# Side-chain preferences at a nanobody interface with a Methylococcales toxin

The target is a toxin from Methylococcales, possibly a single domain of it.

Target sequence: MQIKKTVLADEDLVDIYLYGSQNFGQSQAERYFAEINQAFSFLAVNPWVANERPEFVPPARIHPHGKHLIVYTVEDDFLLIVRVLHQRMDIKQHI

Starting nanobody, numbered sequentially rather than by an antibody scheme: DVQLVESGGGLVQPGGSLRLSCAASESLSGINIVAWYRQGPGEQRELVAVIFSNGVTRYADSVKGRFTISRDNAKNMVYLLMSNLRPEDTAVYYCNRFPKSPWGQGTQVTVSS

All structures here are predicted, and each effect on binding is a computed assessment of those structures, not a measurement.

## The CDR1 and CDR3 loops

The first trial mutates the binder's serine 29 to alanine, and the modelled interface is essentially unchanged. Neither side chain at this CDR1 position keeps a consistent contact with the target, so the hydroxyl appears dispensable. The starting design remains the baseline.

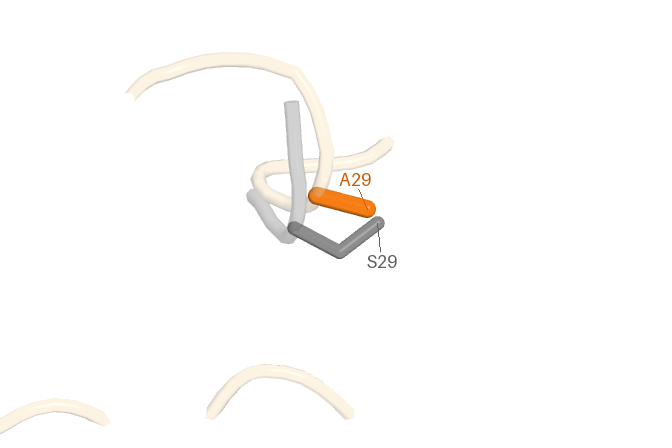
Serine 29 to alanine, with the old side chain in gray and the new in orange; target residues, blue in other close-ups, are too distant to be drawn. Dashes in these pictures mark polar contacts in a single prediction; the text follows the consensus of the predictions, so the two can differ.

Trial 2 changes two CDR3 residues, phenylalanine 98 to tyrosine and proline 99 to arginine, and the modelled interface deteriorates sharply. Phe98 lies against the target's Val14, Tyr17 and Phe33, whereas Tyr98 reaches only Val14. Arg99 keeps the proline's contact with target Phe33 and adds a salt bridge to Glu30, while binder Ile33 loses target Val14. The new charge pair does not rescue the design, although this trial alone cannot apportion the loss.

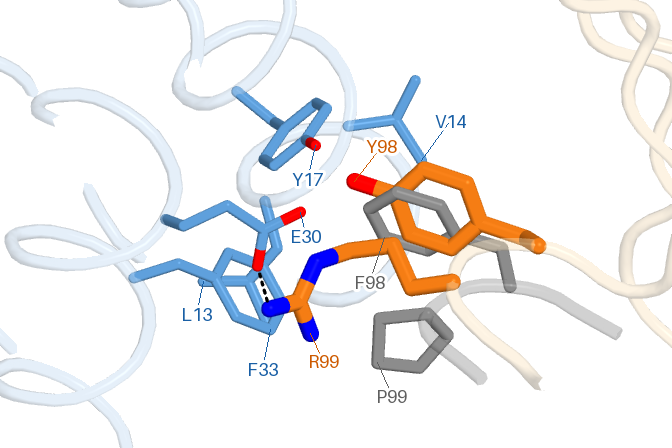
Phenylalanine 98 to tyrosine and proline 99 to arginine, with target Val14, Tyr17, Glu30 and Phe33.

With phenylalanine 98 to tyrosine alone, in trial 3, the modelled interface again deteriorates severely. The contacts of Phe98 give way to a complex in which the binder cannot be placed reliably. Tyrosine adds only a hydroxyl, which suggests that this largely nonpolar patch lacks either the room or a hydrogen-bonding partner for it.

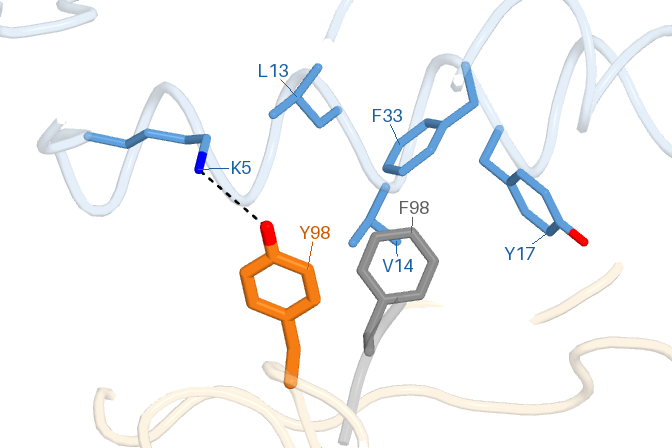
Phenylalanine 98 to tyrosine, near target Leu13, Val14, Tyr17 and Phe33.

## The binding loops along the target's helical face

Trial 4 takes valine 50 to aspartate in CDR2, and the modelled interface deteriorates greatly. Val50 rests on target Val14, but with Asp50 the binder adopts a different pose, in which the new residue only grazes target Gln26. The cost of burying a carboxylate against a nonpolar side chain is a plausible cause.

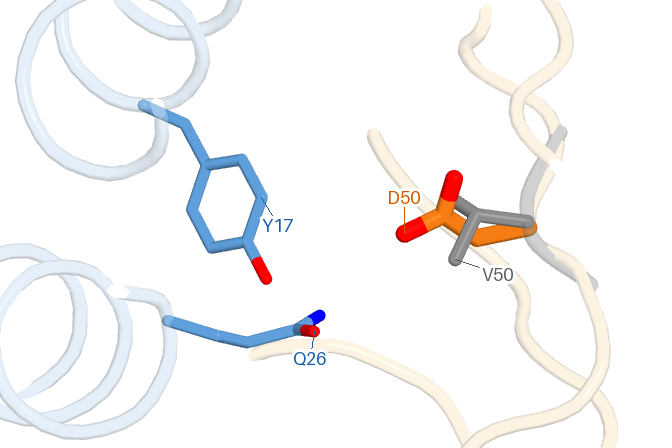
Valine 50 to aspartate, with the old binder superimposed on the new pose and target Tyr17 and Gln26 drawn.

Phenylalanine 52 to aspartate, in trial 5, leaves the modelled interface about level with the baseline. The CDR2 ring covers target Asp10, Glu11 and Val14, while the aspartate touches Val7 and Glu11, close to the latter's like charge. Binder Asn32 gains contact with target Val7 and a hydrogen bond to the Lys5 backbone, and binder Phe98 exchanges target Tyr17 for Leu13. These adjustments may offset the repulsion and the contacts lost by binder Val56 and Asp61. The mutation is not kept.

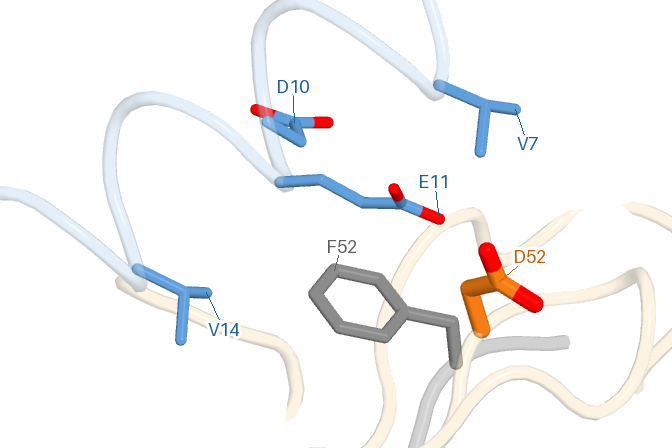
Phenylalanine 52 to aspartate, with target Val7, Asp10, Glu11 and Val14.

Trial 6 combines tyrosine 59 to phenylalanine with phenylalanine 98 to tyrosine, and the modelled interface deteriorates markedly. Tyr59, in CDR2, only brushes target Leu18 in the baseline, and the double mutant yields no dependable pose. Because Tyr98 does similar damage alone, little can be concluded about Phe59.

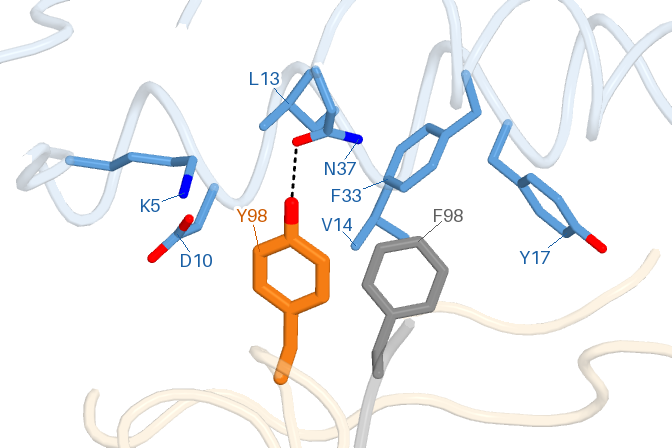
Phenylalanine 98 to tyrosine, among target residues including Leu13, Val14, Tyr17 and Phe33.

In trial 7, serine 29 to phenylalanine accompanies proline 99 to leucine, and the modelled interface improves. Where the proline meets only target Phe33, Leu99 also reaches Tyr17, although binder Ile33 loses target Val14. Position 29 still has no lasting contact. Wider coverage of the aromatic patch is the likelier explanation, but neither mutation is tested alone. Both enter the baseline.

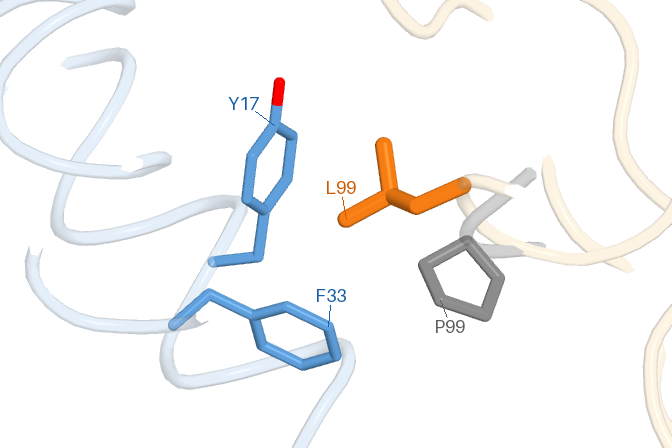
Proline 99 to leucine, beside target Tyr17 and Phe33.

## Around the target's Glu11 and Val14

When trial 8 changes valine 56 to histidine in CDR2, the modelled interface improves again. Valine can only lie against target Glu11, whereas histidine both packs there and forms a hydrogen bond, which probably suits the carboxylate better. Binder Asn54 also gains contact with target Val7, while framework Asp61 disengages from target Gln22. His56 is carried forward.

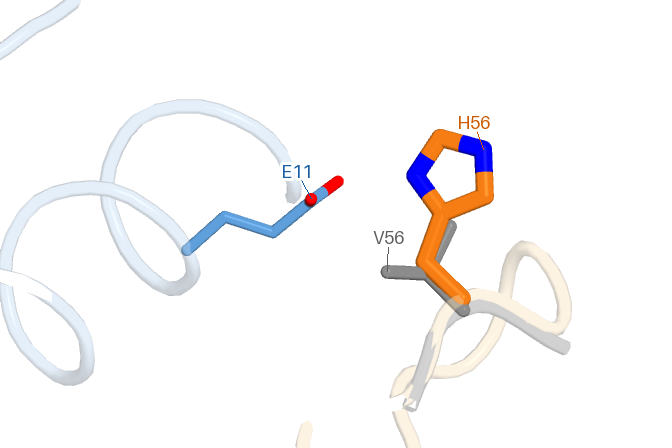
Valine 56 to histidine, beside target Glu11.

Trial 9 mutates phenylalanine 98 to asparagine, and the modelled interface deteriorates. The small polar amide maintains none of the ring's contacts with target Val14, Tyr17 and Phe33, and neighbouring binder Leu99 loses Tyr17 too. Binder Asn32 and Asn54 also shed packing contacts, although Asp61 returns to target Gln22. Together with the tyrosine variants, this suggests that position 98 needs a large side chain with no polar tip.

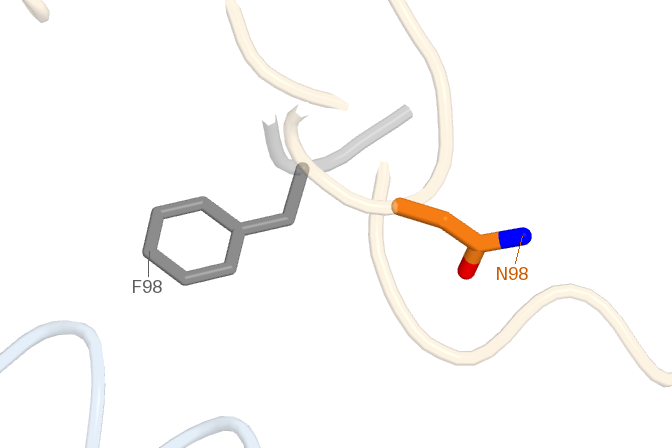
Phenylalanine 98 to asparagine, with the old binder superimposed on the new pose and no target residue near enough to draw.

With phenylalanine 52 to isoleucine, in trial 10, the modelled interface also deteriorates. In this baseline the ring spans target Val7, Asp10, Glu11 and Val14, of which isoleucine retains only Glu11. Binder Asn32 loses Val7 as well, while binder Ile33 and Phe98 gain target Val14 and Leu13, respectively. The tolerated aspartate of trial 5 leaves both positions 32 and 52 touching Val7, so that contact may matter more than aromaticity, though the baselines differ.

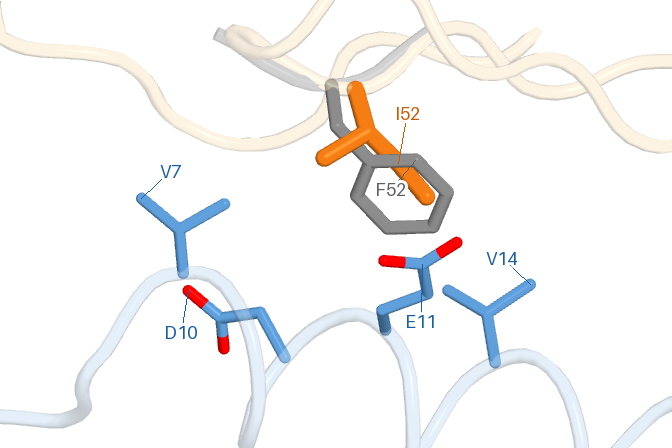
Phenylalanine 52 to isoleucine, with target Val7, Asp10, Glu11 and Val14.

## The target segment from Lys5 to Glu11

Isoleucine 33 to threonine, in trial 11, makes no appreciable difference to the modelled interface. Both side chains at this CDR1 position sit against target Asp10, and the only gain is a hydrogen bond from binder Asp61 to target Gln22. The site apparently tolerates a smaller, more polar residue, but the baseline keeps isoleucine.

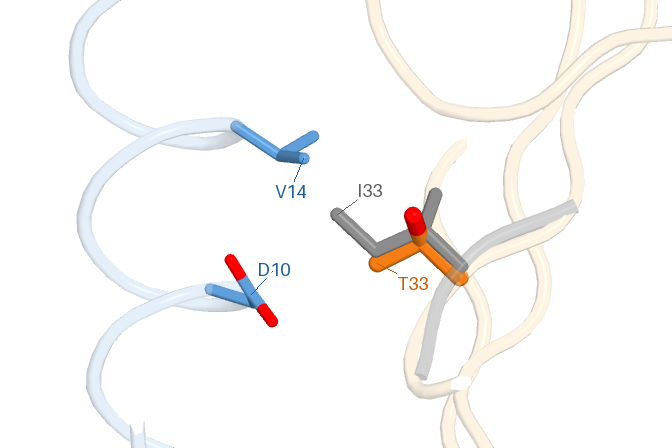
Isoleucine 33 to threonine, near target Asp10 and Val14.

Trial 12 pairs asparagine 32 to tyrosine with asparagine 54 to aspartate, and the modelled interface deteriorates steeply. Asn32 hydrogen-bonds to the target's Lys5 backbone and to Asp10, and fits against Val7 and Asp10, whereas the bulkier tyrosine holds no stable contact. Asn54 touches target Val7 and hydrogen-bonds to Glu11, whereas aspartate brings a negative charge near that glutamate. Each mutation removes an amide donor from an acidic surface, and either or both could be responsible.

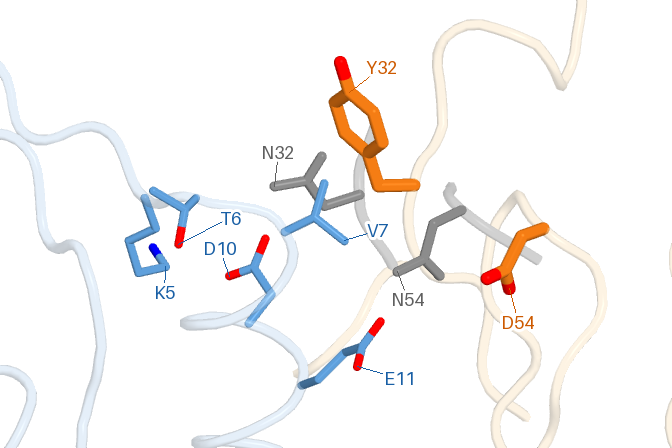
Asparagine 32 to tyrosine and asparagine 54 to aspartate, with target Lys5, Thr6, Val7, Asp10 and Glu11.

On mutation of isoleucine 33 to leucine, in trial 13, the modelled interface improves. The residue's own partner is still target Asp10, but binder Asn32 gains a hydrogen bond to the target's Thr6 backbone and binder Phe98 reaches target Leu13. Binder Arg58 gives up target Leu18. Moving the side-chain branch away from the backbone may let the surrounding loops settle more favorably. Leu33 joins the baseline.

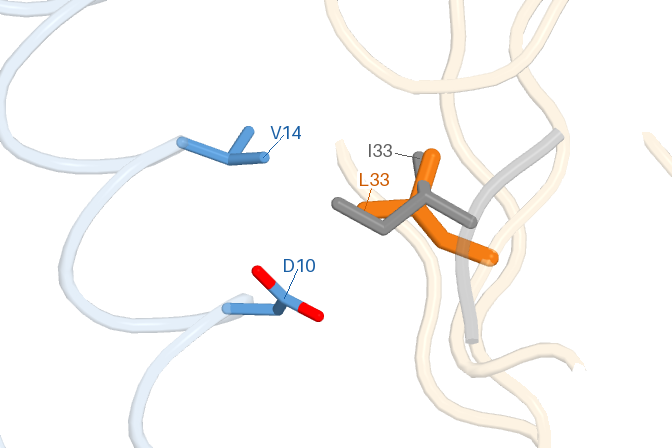
Isoleucine 33 to leucine, near target Asp10 and Val14.

Trial 14 changes serine 53 to leucine in CDR2, and the modelled interface holds steady. Serine scarcely reaches target Val7, whereas leucine lies against it. An added nonpolar contact is evidently not enough here, and the mutation is set aside.

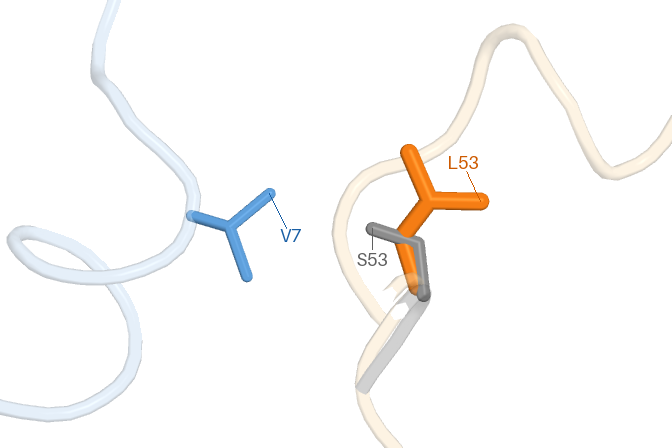
Serine 53 to leucine, beside target Val7.

Trial 15 reverts leucine 33 to isoleucine and mutates histidine 56 to threonine; the modelled interface deteriorates. Ile33 still touches target Asp10, and Thr56 hydrogen-bonds to target Glu11 without the histidine's packing. Binder Asn32 loses its bonds to the target's Lys5 and Thr6 backbone and its packing against Asp10, while binder Arg58 and Asp61 each gain a little packing. The result agrees with leucine helping to position Asn32, but the two mutations cannot be separated.

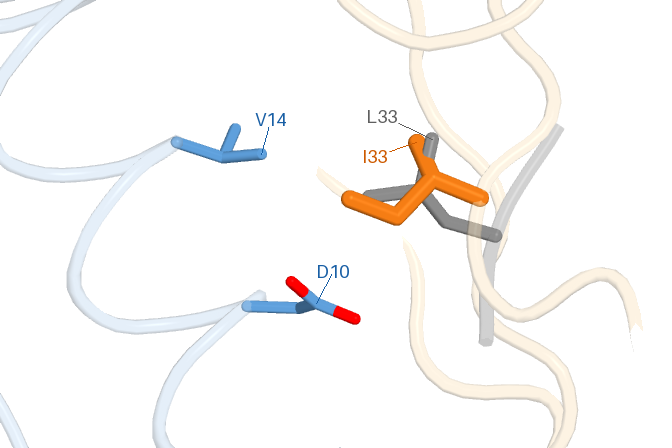
Leucine 33 to isoleucine, near target Asp10 and Val14.

## CDR2 and the target helix from Glu11 to Leu18

With asparagine 54 to arginine, in trial 16, the modelled interface deteriorates drastically. Arg54 keeps the contact with target Val7 and replaces the hydrogen bond to Glu11 with a salt bridge. However, binder Arg58 loses its own bridge to Glu11 while regaining target Leu18, and binder Phe52 loses target Asp10. The longer side chain may therefore disrupt an existing network by competing for the same glutamate.

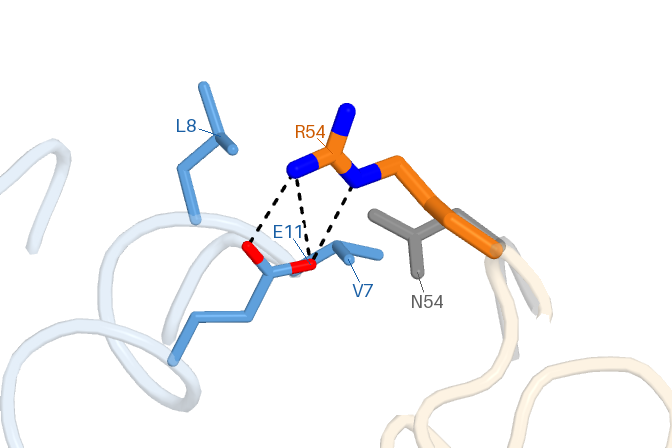
Asparagine 54 to arginine, with target Val7, Leu8 and Glu11.

Trial 17, tyrosine 59 to methionine, leaves the modelled interface much as it is. The tyrosine's marginal contact with target Leu18 disappears, and binder Arg58 picks up that residue. Position 59 seems peripheral, and the baseline is retained.

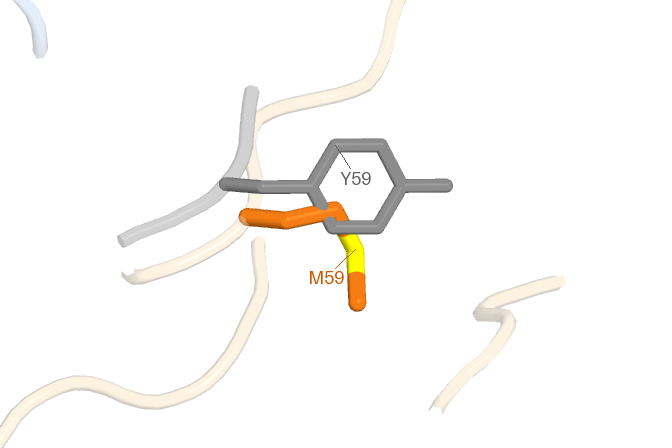
Tyrosine 59 to methionine, with no target residue close enough to appear.

Trial 18 takes arginine 58 to glycine, and the modelled interface deteriorates. Arg58 forms salt bridges with target Glu11 and Asp15 and lies along Val14. Glycine supplies none of this, and binder Val50 also loses Val14. The arginine thus appears to contribute both complementary charge and nonpolar packing.

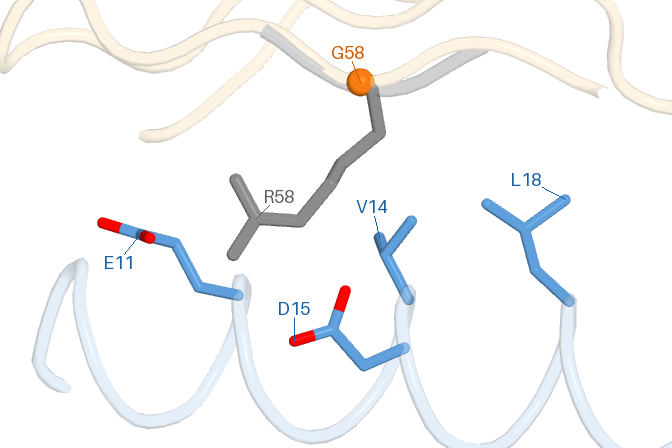
Arginine 58 to glycine, with target Glu11, Val14, Asp15 and Leu18.

## The interface as a whole

The best design is the baseline established in trial 13, which carries serine 29 to phenylalanine, isoleucine 33 to leucine, valine 56 to histidine and proline 99 to leucine. Its modelled interface improves greatly on that of the starting design and is predicted with confidence.

Final sequence: DVQLVESGGGLVQPGGSLRLSCAASESLFGINLVAWYRQGPGEQRELVAVIFSNGHTRYADSVKGRFTISRDNAKNMVYLLMSNLRPEDTAVYYCNRFLKSPWGQGTQVTVSS

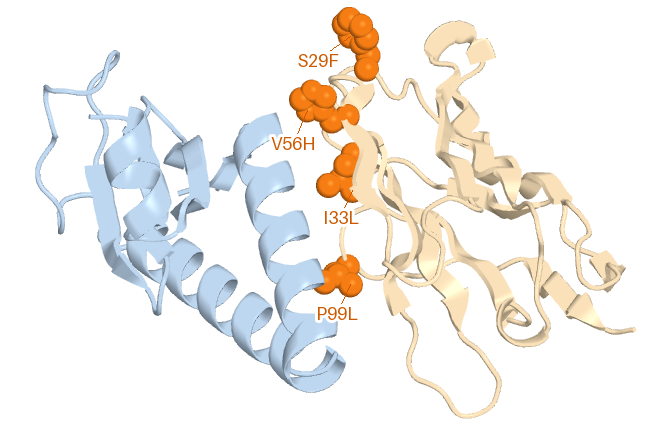
The final complex, with the target in pale blue, the binder in pale orange and the side chains that differ from the start as orange spheres.

The predictions favor a binder that matches two kinds of surface. Against the target's Leu13, Val14, Tyr17 and Phe33, they favor nonpolar side chains: phenylalanine at binder position 98, valine at 50 and probably leucine at 99. Framework Leu47 adjoins this patch, and the binder's Gln44 and Arg45 meet target Gln26, but these positions are untested.

Against the target's acidic Asp10, Glu11 and Asp15 and the nearby backbone, they favor well-placed hydrogen-bond donors: the binder's Asn32, Asn54 and His56, with Arg58 supplying the positive charge. Leucine is preferred to isoleucine at binder position 33, and phenylalanine to isoleucine at 52, where aspartate is also tolerated. Single substitutions at 29, 53 and 59 make little difference.

The predictions disfavor tyrosine or asparagine at 98, aspartate at 50, arginine at 54, the pairing of Tyr32 with Asp54, and removal of the Arg58 side chain. Both variants that add a salt bridge lose established contacts and fare much worse, so a new charge pair should be weighed against whatever it displaces.